The target is a TPR-like protein from Coccomyxa.

Target sequence: MSSSIHFGLRKRQKIEVPPQAFSDPDEDSDLPESEQDVEAQVKQLQEEGSRYAEDGQYSAAIRTWDRAIAMRPSNAVLHELKAQVLLDAGQPWAAVQSALKATSLDETWPDGFLTLSRAQFNFGEPEEALISINEALRLQPDHPDALREITDIKAQVQRRIGQPVPLRAPTEEPGGALV

Starting binder: SDDEELYELFLKIVLLYEQIRKDPGLSEEEKHEKRKALRRFLERRLSDEEKERFARYFQAYMNGNGEDIFALVR

Backbone model:
């Protein structure tokens, strides 16, 4: 409840030591917040980051969720939200990293694997995206987004089969400057 | 330049991905593990800024046709 140190005045610092009833106060104290306060703050940060993302402020959304992750690093939802925004911000490498973290924290979550599949597809790994979206469908066979998206992923995997590797067109000497 | 070195690395990595894809002696699980190993290698070698530039080259090659990849070299 309250902090024992009341208003008062002006203080310098200090002073108290009491009690278990409420020892506190706000005087150079390093006491951690209660568990309930931490969970409420994480939820507030999650919602605040989502509002930034909806406004297109991707960097602010990511910083806000990183603060929440620092408080609860095993919260899979925060990592998945970060992955979605990283994709929208054109950072597919970082999006794959965040989505991998989310699925490692909750391996039974179809939407986590769907987000991982989207990140892998945008990164340029359609075979990995196929593995991930199949896992989403194994967990939820009627997932409507996964059913729709797997068709495009399969088509991209098929188009790559047999396609020649593009090589640098010039026949420059390799290491010619080393002669 | 740094862009030229990154592009040269990208070309080598593309060849390795294609070798994995085309290797008749690899199961799909072995291909998966080899792709993961390449990604870990790149994570250790590249800075955060280089990672996203590499991703643009890789995305253009792996999801599009190879003709667009040369437009990214600069």
């Amino acid at each position: 409840m309250s902090s024992s140190i009341h208003f008062g005045l002006r203080k310098r610092q200090k002073i108290e030591v009491p009690p278990q009833a409420f020892s506190d106060p706000d005087e150079d104290s390093d006491l951690p917040e209660s568990e309930q306060d931490v969970e409420a703050q994480v939820k507030q940060l999650q919602e605040e980051g989502s509002r930034y993302a909806e406004d297109g402020q991707y960097s602010a959304a990511i910083r806000t969720w990183d603060r929440a992750i620092a408080m609860r690093p095993s919260n899979a939802v925060l990592h998945e939200l970060k992955a979605q925004v990283l994709l929208d911000a054109g950072q597919p490498w970082a999006a794959v990293q965040s989505a991998l973290k989310a699925t490692s924290l909750d391996e039974t979550w179809p939407d986590g694997f769907l987000t991982l599949s989207r990140a892998q597809f945008n990164f340029g790994e359609p075979e990995e995206a196929l593995i991930s979206i199949n896992e989403a469908l194994r967990l939820q066979p009627d997932h409507p987004d996964a059913l729709r998206e797997i068709t495009d992923i399969k088509a991209q995997v098929q188009r790559r089969i047999g396609q020649p590797v593009p090589l640098r067109a010039p026949t420059e000497e390799p290491g010619g400057a080393l002669v | 330049s740094d862009d030229e070195e990154l592009y040269e690395l990208f070309l080598k990595i593309v060849l390795l991905y294609e070798q994995i894809r085309k290797d008749p002696g690899l199961s799909e699980e072995e291909k998966h593990e080899k792709r993961k190993a390449l990604r870990r290698f790149l994570e250790r070698r590249l800075s955060d800024e280089e990672k996203e530039r590499f991703a643009r080259y890789f995305q253009a090659y792996m999801n599009g046709n190879g003709e667009d990849i040369f437009a990214l070299v600069r």

All structures and binding effects here are computed, not measured.

## Variant 1

The Y7H/Y17E variant is set against the reference, initially the starting binder, and its predicted binding is far inferior. In the reference, Y7 lies against target R168 and Y17 hydrogen-bonds to target E125. The variant has no reliable placement, but a glutamate facing E125 could plausibly replace that bond with repulsion.

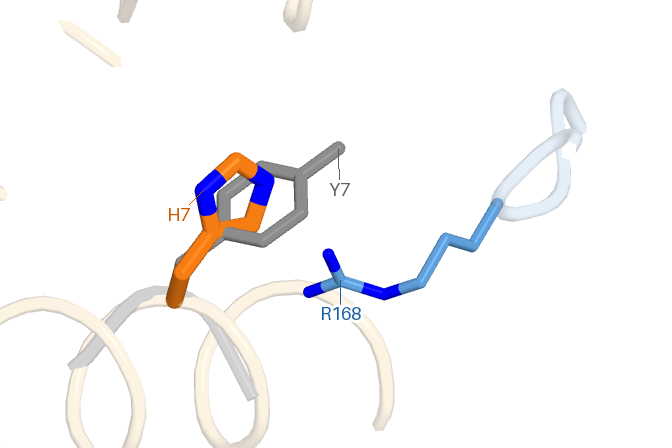
Y7H overlaid on the reference pose near target R168, with the old side chain gray, the new one orange and target residues blue. Only one of the repeated predictions is pictured each time, with dashes for its possible hydrogen bonds; the text follows the consensus of the predictions, so the two can differ.

## Variant 2

It seems that E18Y/E43M, placed in the reference, is unfavorable to predicted binding. M43 makes fuller contact with target W93 and Q97, but Y18 gives up a salt bridge to target R160. Binder E52 also loses its backbone hydrogen bonds to target W93 and A94. The polar losses may outweigh the added packing.

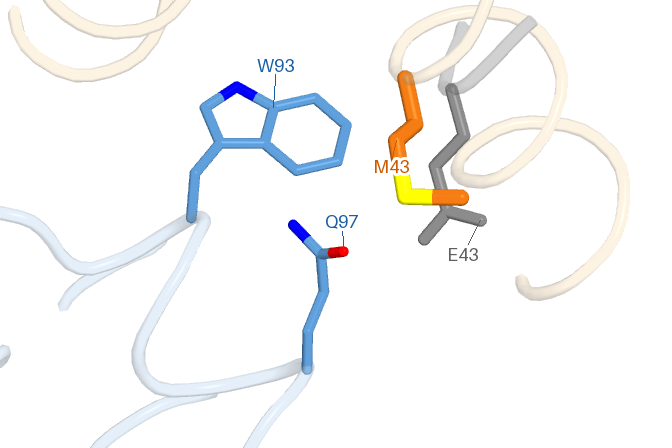
E43M with target W93 and Q97.

## Variant 3

R44E/K51R is evaluated for predicted binding, and the call is favorable. Position 44 has no lasting target contact either way, while R51, like the lysine, rests on target W93. Arginine's flat, charged tip may suit the indole ring better. Binder R39 also gains a salt bridge to target E125, though L46 and F54 leave W93. Neither mutation is isolated, and both carry forward.

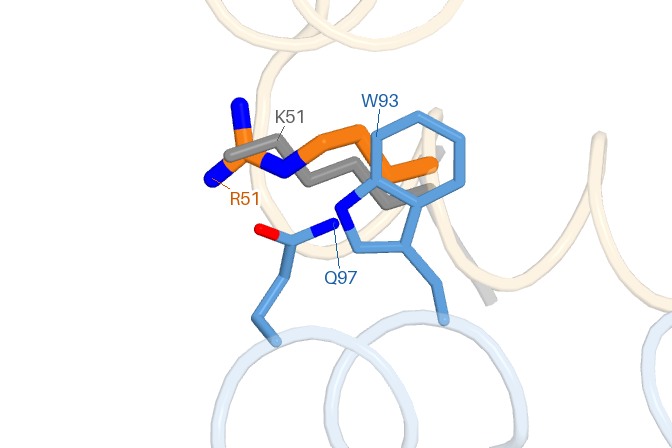
K51R with target W93 and Q97.

## Variant 4

The R39Y/E52Y variant is predicted to be a weaker binder than the reference. Y39 hydrogen-bonds to target W93 and packs among its neighbors, but sacrifices the E125 salt bridge. On helix 3, E52 accepts hydrogen bonds from the backbone of target W93 and A94, whereas Y52 only grazes G90. Aromatic contact apparently cannot replace these two charged anchors.

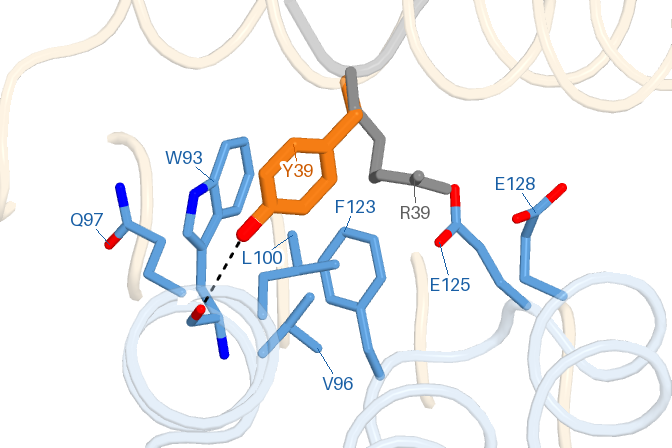
R39Y with target W93, V96, Q97, F123 and E125.

## Variant 5

Set against the reference, Q59F/M62V shows superior predicted binding. F59 trades glutamine's hydrogen bonds around target N122 for packing against I5, F121 and N122. V62 keeps the backbone hydrogen bond to target Q156 and adds contact with P126. The binder shifts, and a closer nonpolar fit along helix 3 may explain the gain. The pair joins the reference.

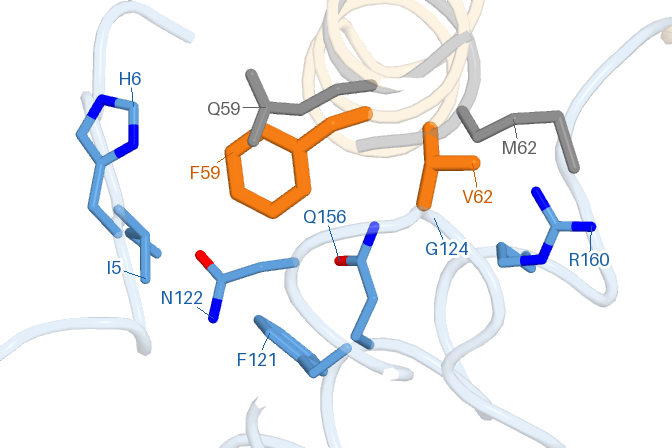
Q59F and M62V with target I5, F121, N122, G124 and Q156, the old binder overlaid on the new pose.

## Variant 6

Placed in the reference, H32R/F58L/Y61F appears favorable to predicted binding. On helix 2, R32 turns a hydrogen bond with target E128 into a salt bridge and still touches I131. L58 covers target F123 and G124 as the phenylalanine did, while position 61 moves from target P166 to V165 as the pose shifts. The charge pair is an attractive explanation, but the credit cannot be divided. All three are kept.

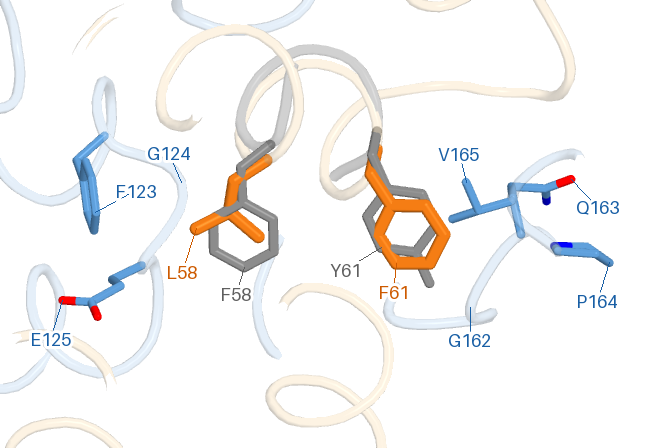
F58L and Y61F with target F123, G124 and V165, the old binder overlaid on the new pose.

## Variant 7

For E4Y/R51V/L58E, the call on predicted binding is strongly unfavorable, and no dependable pose emerges. Position 4 had no stable contact to lose. Valine probably lacks R51's reach toward target W93, and E58 would put a charge against target F123 and G124, close to acidic E125. Either could be costly.

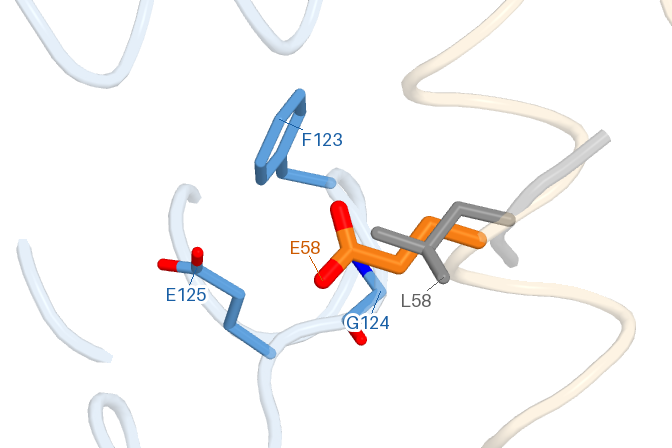
L58E overlaid on the reference pose near target F123, G124 and E125.

## Variant 8

The R32K/L42K/F54L variant is a much weaker binder in the prediction. Its placement is uncertain, so only the old contacts can guide us. Lysine could in principle preserve R32's pairing with target E128. L42K, however, brings charge to a nonpolar contact with target W93, and F54L shrinks the group against target F123. Disrupting that hydrophobic patch is a plausible cause.

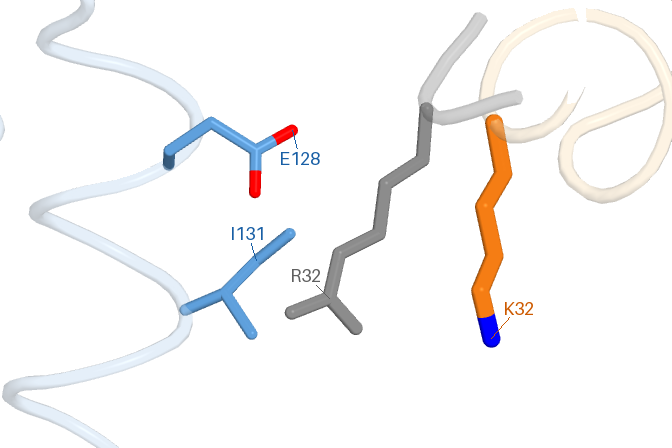
R32K overlaid on the reference pose near target E128 and I131.

## Variant 9

Compared with the reference, R51L/N65S has far inferior predicted binding. L51 still touches target W93, but the pose shifts and binder L42 loses that ring. In the binder's loop, S65 drops a marginal contact with target R159. These changes hardly explain so large a loss, although the V51 and L51 results both fit a preference for a long cationic side chain beside W93.

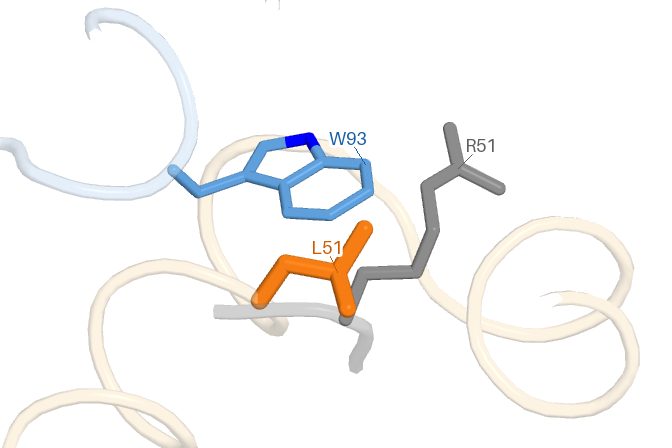
R51L with target W93.

## Variant 10

It seems that D3E/R56E/N65Q is very unfavorable to predicted binding. D3 has no persistent contact, R56 and N65 only brush target G90 and R159, and none of the replacements engages the target. Yet the binder docks differently. Direct contacts do not explain this, though the charge reversal or an altered loop might contribute.

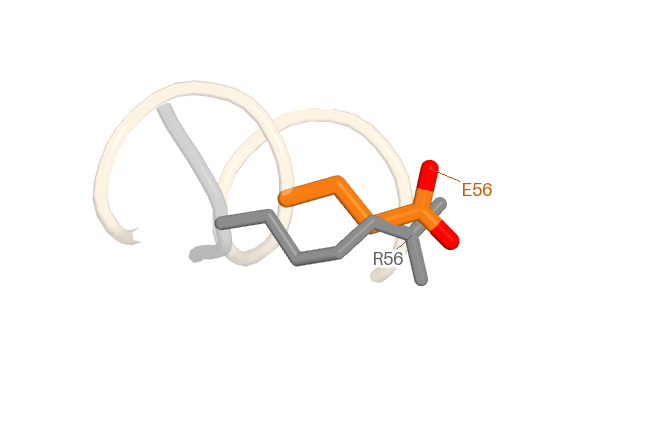
R56E with the old binder overlaid on the new pose and no target residue close enough to draw.

## Variant 11

K22L/E67G is evaluated next, and the predicted effect on binding is roughly neutral. Position 22 swaps a glancing contact with target I161 for one with Q163, and loop position 67 stays clear of the target. Despite a shifted pose, little seems to be at stake here. The reference stands.

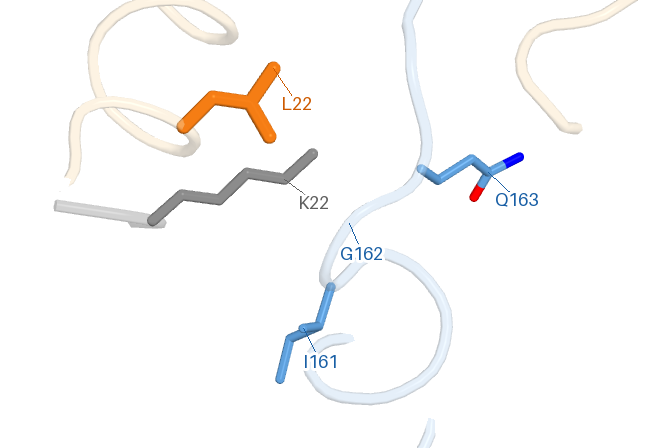
K22L with target I161, G162 and Q163.

## Variant 12

The F10I/E67G variant is predicted to bind about as well as the reference. Neither residue at position 10 holds a target contact. This time G67 forms a backbone hydrogen bond with target P166, but binder R35 loses packing against target E128. That bond is absent in the previous G67 variant, so it may be incidental. Neither mutation is kept.

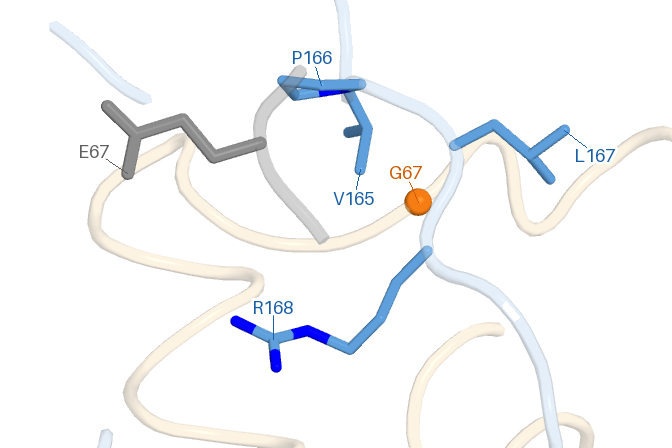
E67G with target V165, P166, L167 and R168, the old binder overlaid on the new pose.

## Variant 13

Against the reference, the predicted binding of Y17F/F61H/F70I is far inferior, with no trustworthy pose. F17 lacks the hydroxyl that bonds to target E125, H61 puts a more polar ring where F61 meets target V165, and F70 had no stable target contact. Both replacements tried for Y17 remove its hydrogen-bond donor, which suggests that it matters, though neither is tested alone.

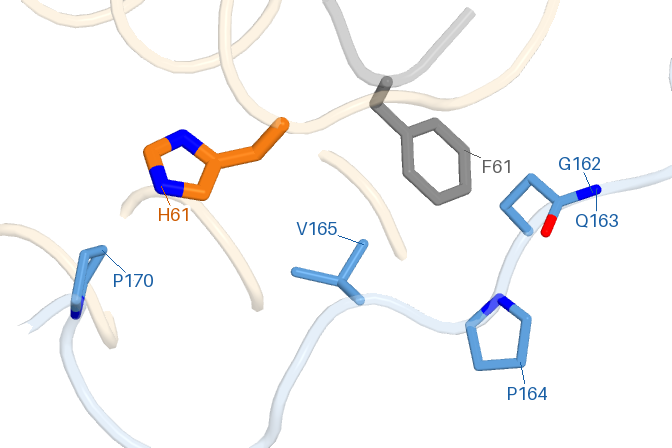
F61H overlaid on the reference pose near target Q163, P164 and V165.

## Variant 14

In the reference, L11M/F54W appears strongly unfavorable to predicted binding. M11 leaves target L167 for A169 and P170, and W54 touches target W93 as well as F123. The pose shifts, with binder R39 losing W93 and R35 losing its packing on target E128. The larger ring may crowd helix 2 out of position, despite making more contact itself.

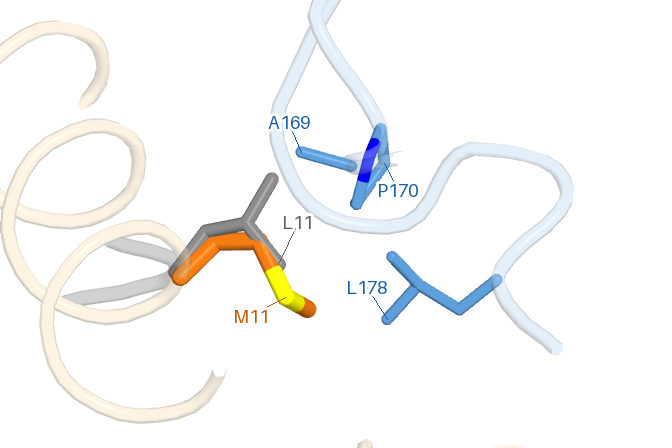
L11M with target A169, P170 and L178, the old binder overlaid on the new pose.

## Variant 15

For V14I/R39M/R74F, the predicted effect on binding is unfavorable. Positions 14 and 74 have no sustained target contact before or after. M39 preserves packing against target W93 and F123 but cannot form the salt bridge to E125, and the pose shifts. Together with the Y39 variant, this suggests that the site wants arginine's charge as well as its long hydrocarbon stem.

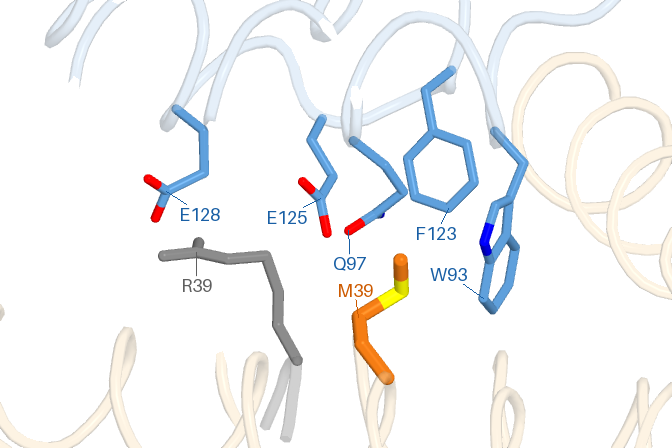
R39M with target W93, F123 and E125.

## Variant 16

The L42I/F61W variant is predicted to be about equivalent to the reference as a binder. I42 maintains the nonpolar contact with target W93, while W61 meets target P166 instead of V165 in a shifted pose. Both sites seem to tolerate these similar side chains, and the reference is unchanged.

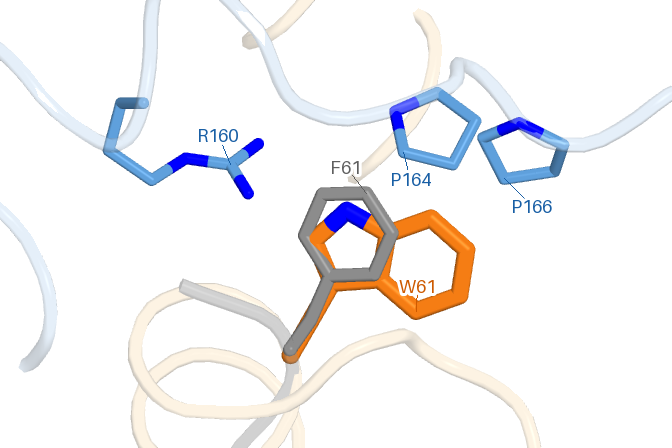
F61W with target R160, P164 and P166, the old binder overlaid on the new pose.

## What the target wants

The best design is variant 6, carrying H32R/R44E/K51R/F58L/Q59F/Y61F/M62V. Its predicted binding is far better than the starting binder's, and its interface is modelled with confidence.

Final sequence: SDDEELYELFLKIVLLYEQIRKDPGLSEEEKREKRKALRRFLEERLSDEERERFARYLFAFVNGNGEDIFALVR

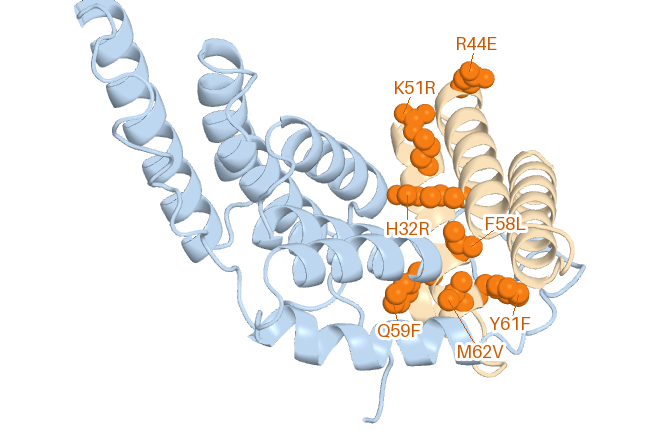
The final complex, with the target pale blue, the binder pale orange and side chains that differ from the start as orange spheres.

The predictions favor nonpolar coverage of target W93 and F123. Binder position 42 suits leucine or isoleucine, 51 arginine, 54 phenylalanine and 58 leucine. Further along helix 3, F59 and V62 extend the packing to target F121 and P126, while a large aromatic at 61 meets V165 or P166.

Around that patch, they favor matched polar partners: binder R32 and R35 for target E128, R39 and Y17 for target E125, and E52 for the backbone of target W93 and A94.

They argue against adding charge at 42 or 58, resizing F54, substituting small hydrophobics for R51, and trading salt bridges or the Y17 hydroxyl for packing. Even peripheral changes, such as those involving N65, can accompany large predicted losses. Since every variant combines mutations, these preferences for individual positions remain inferences.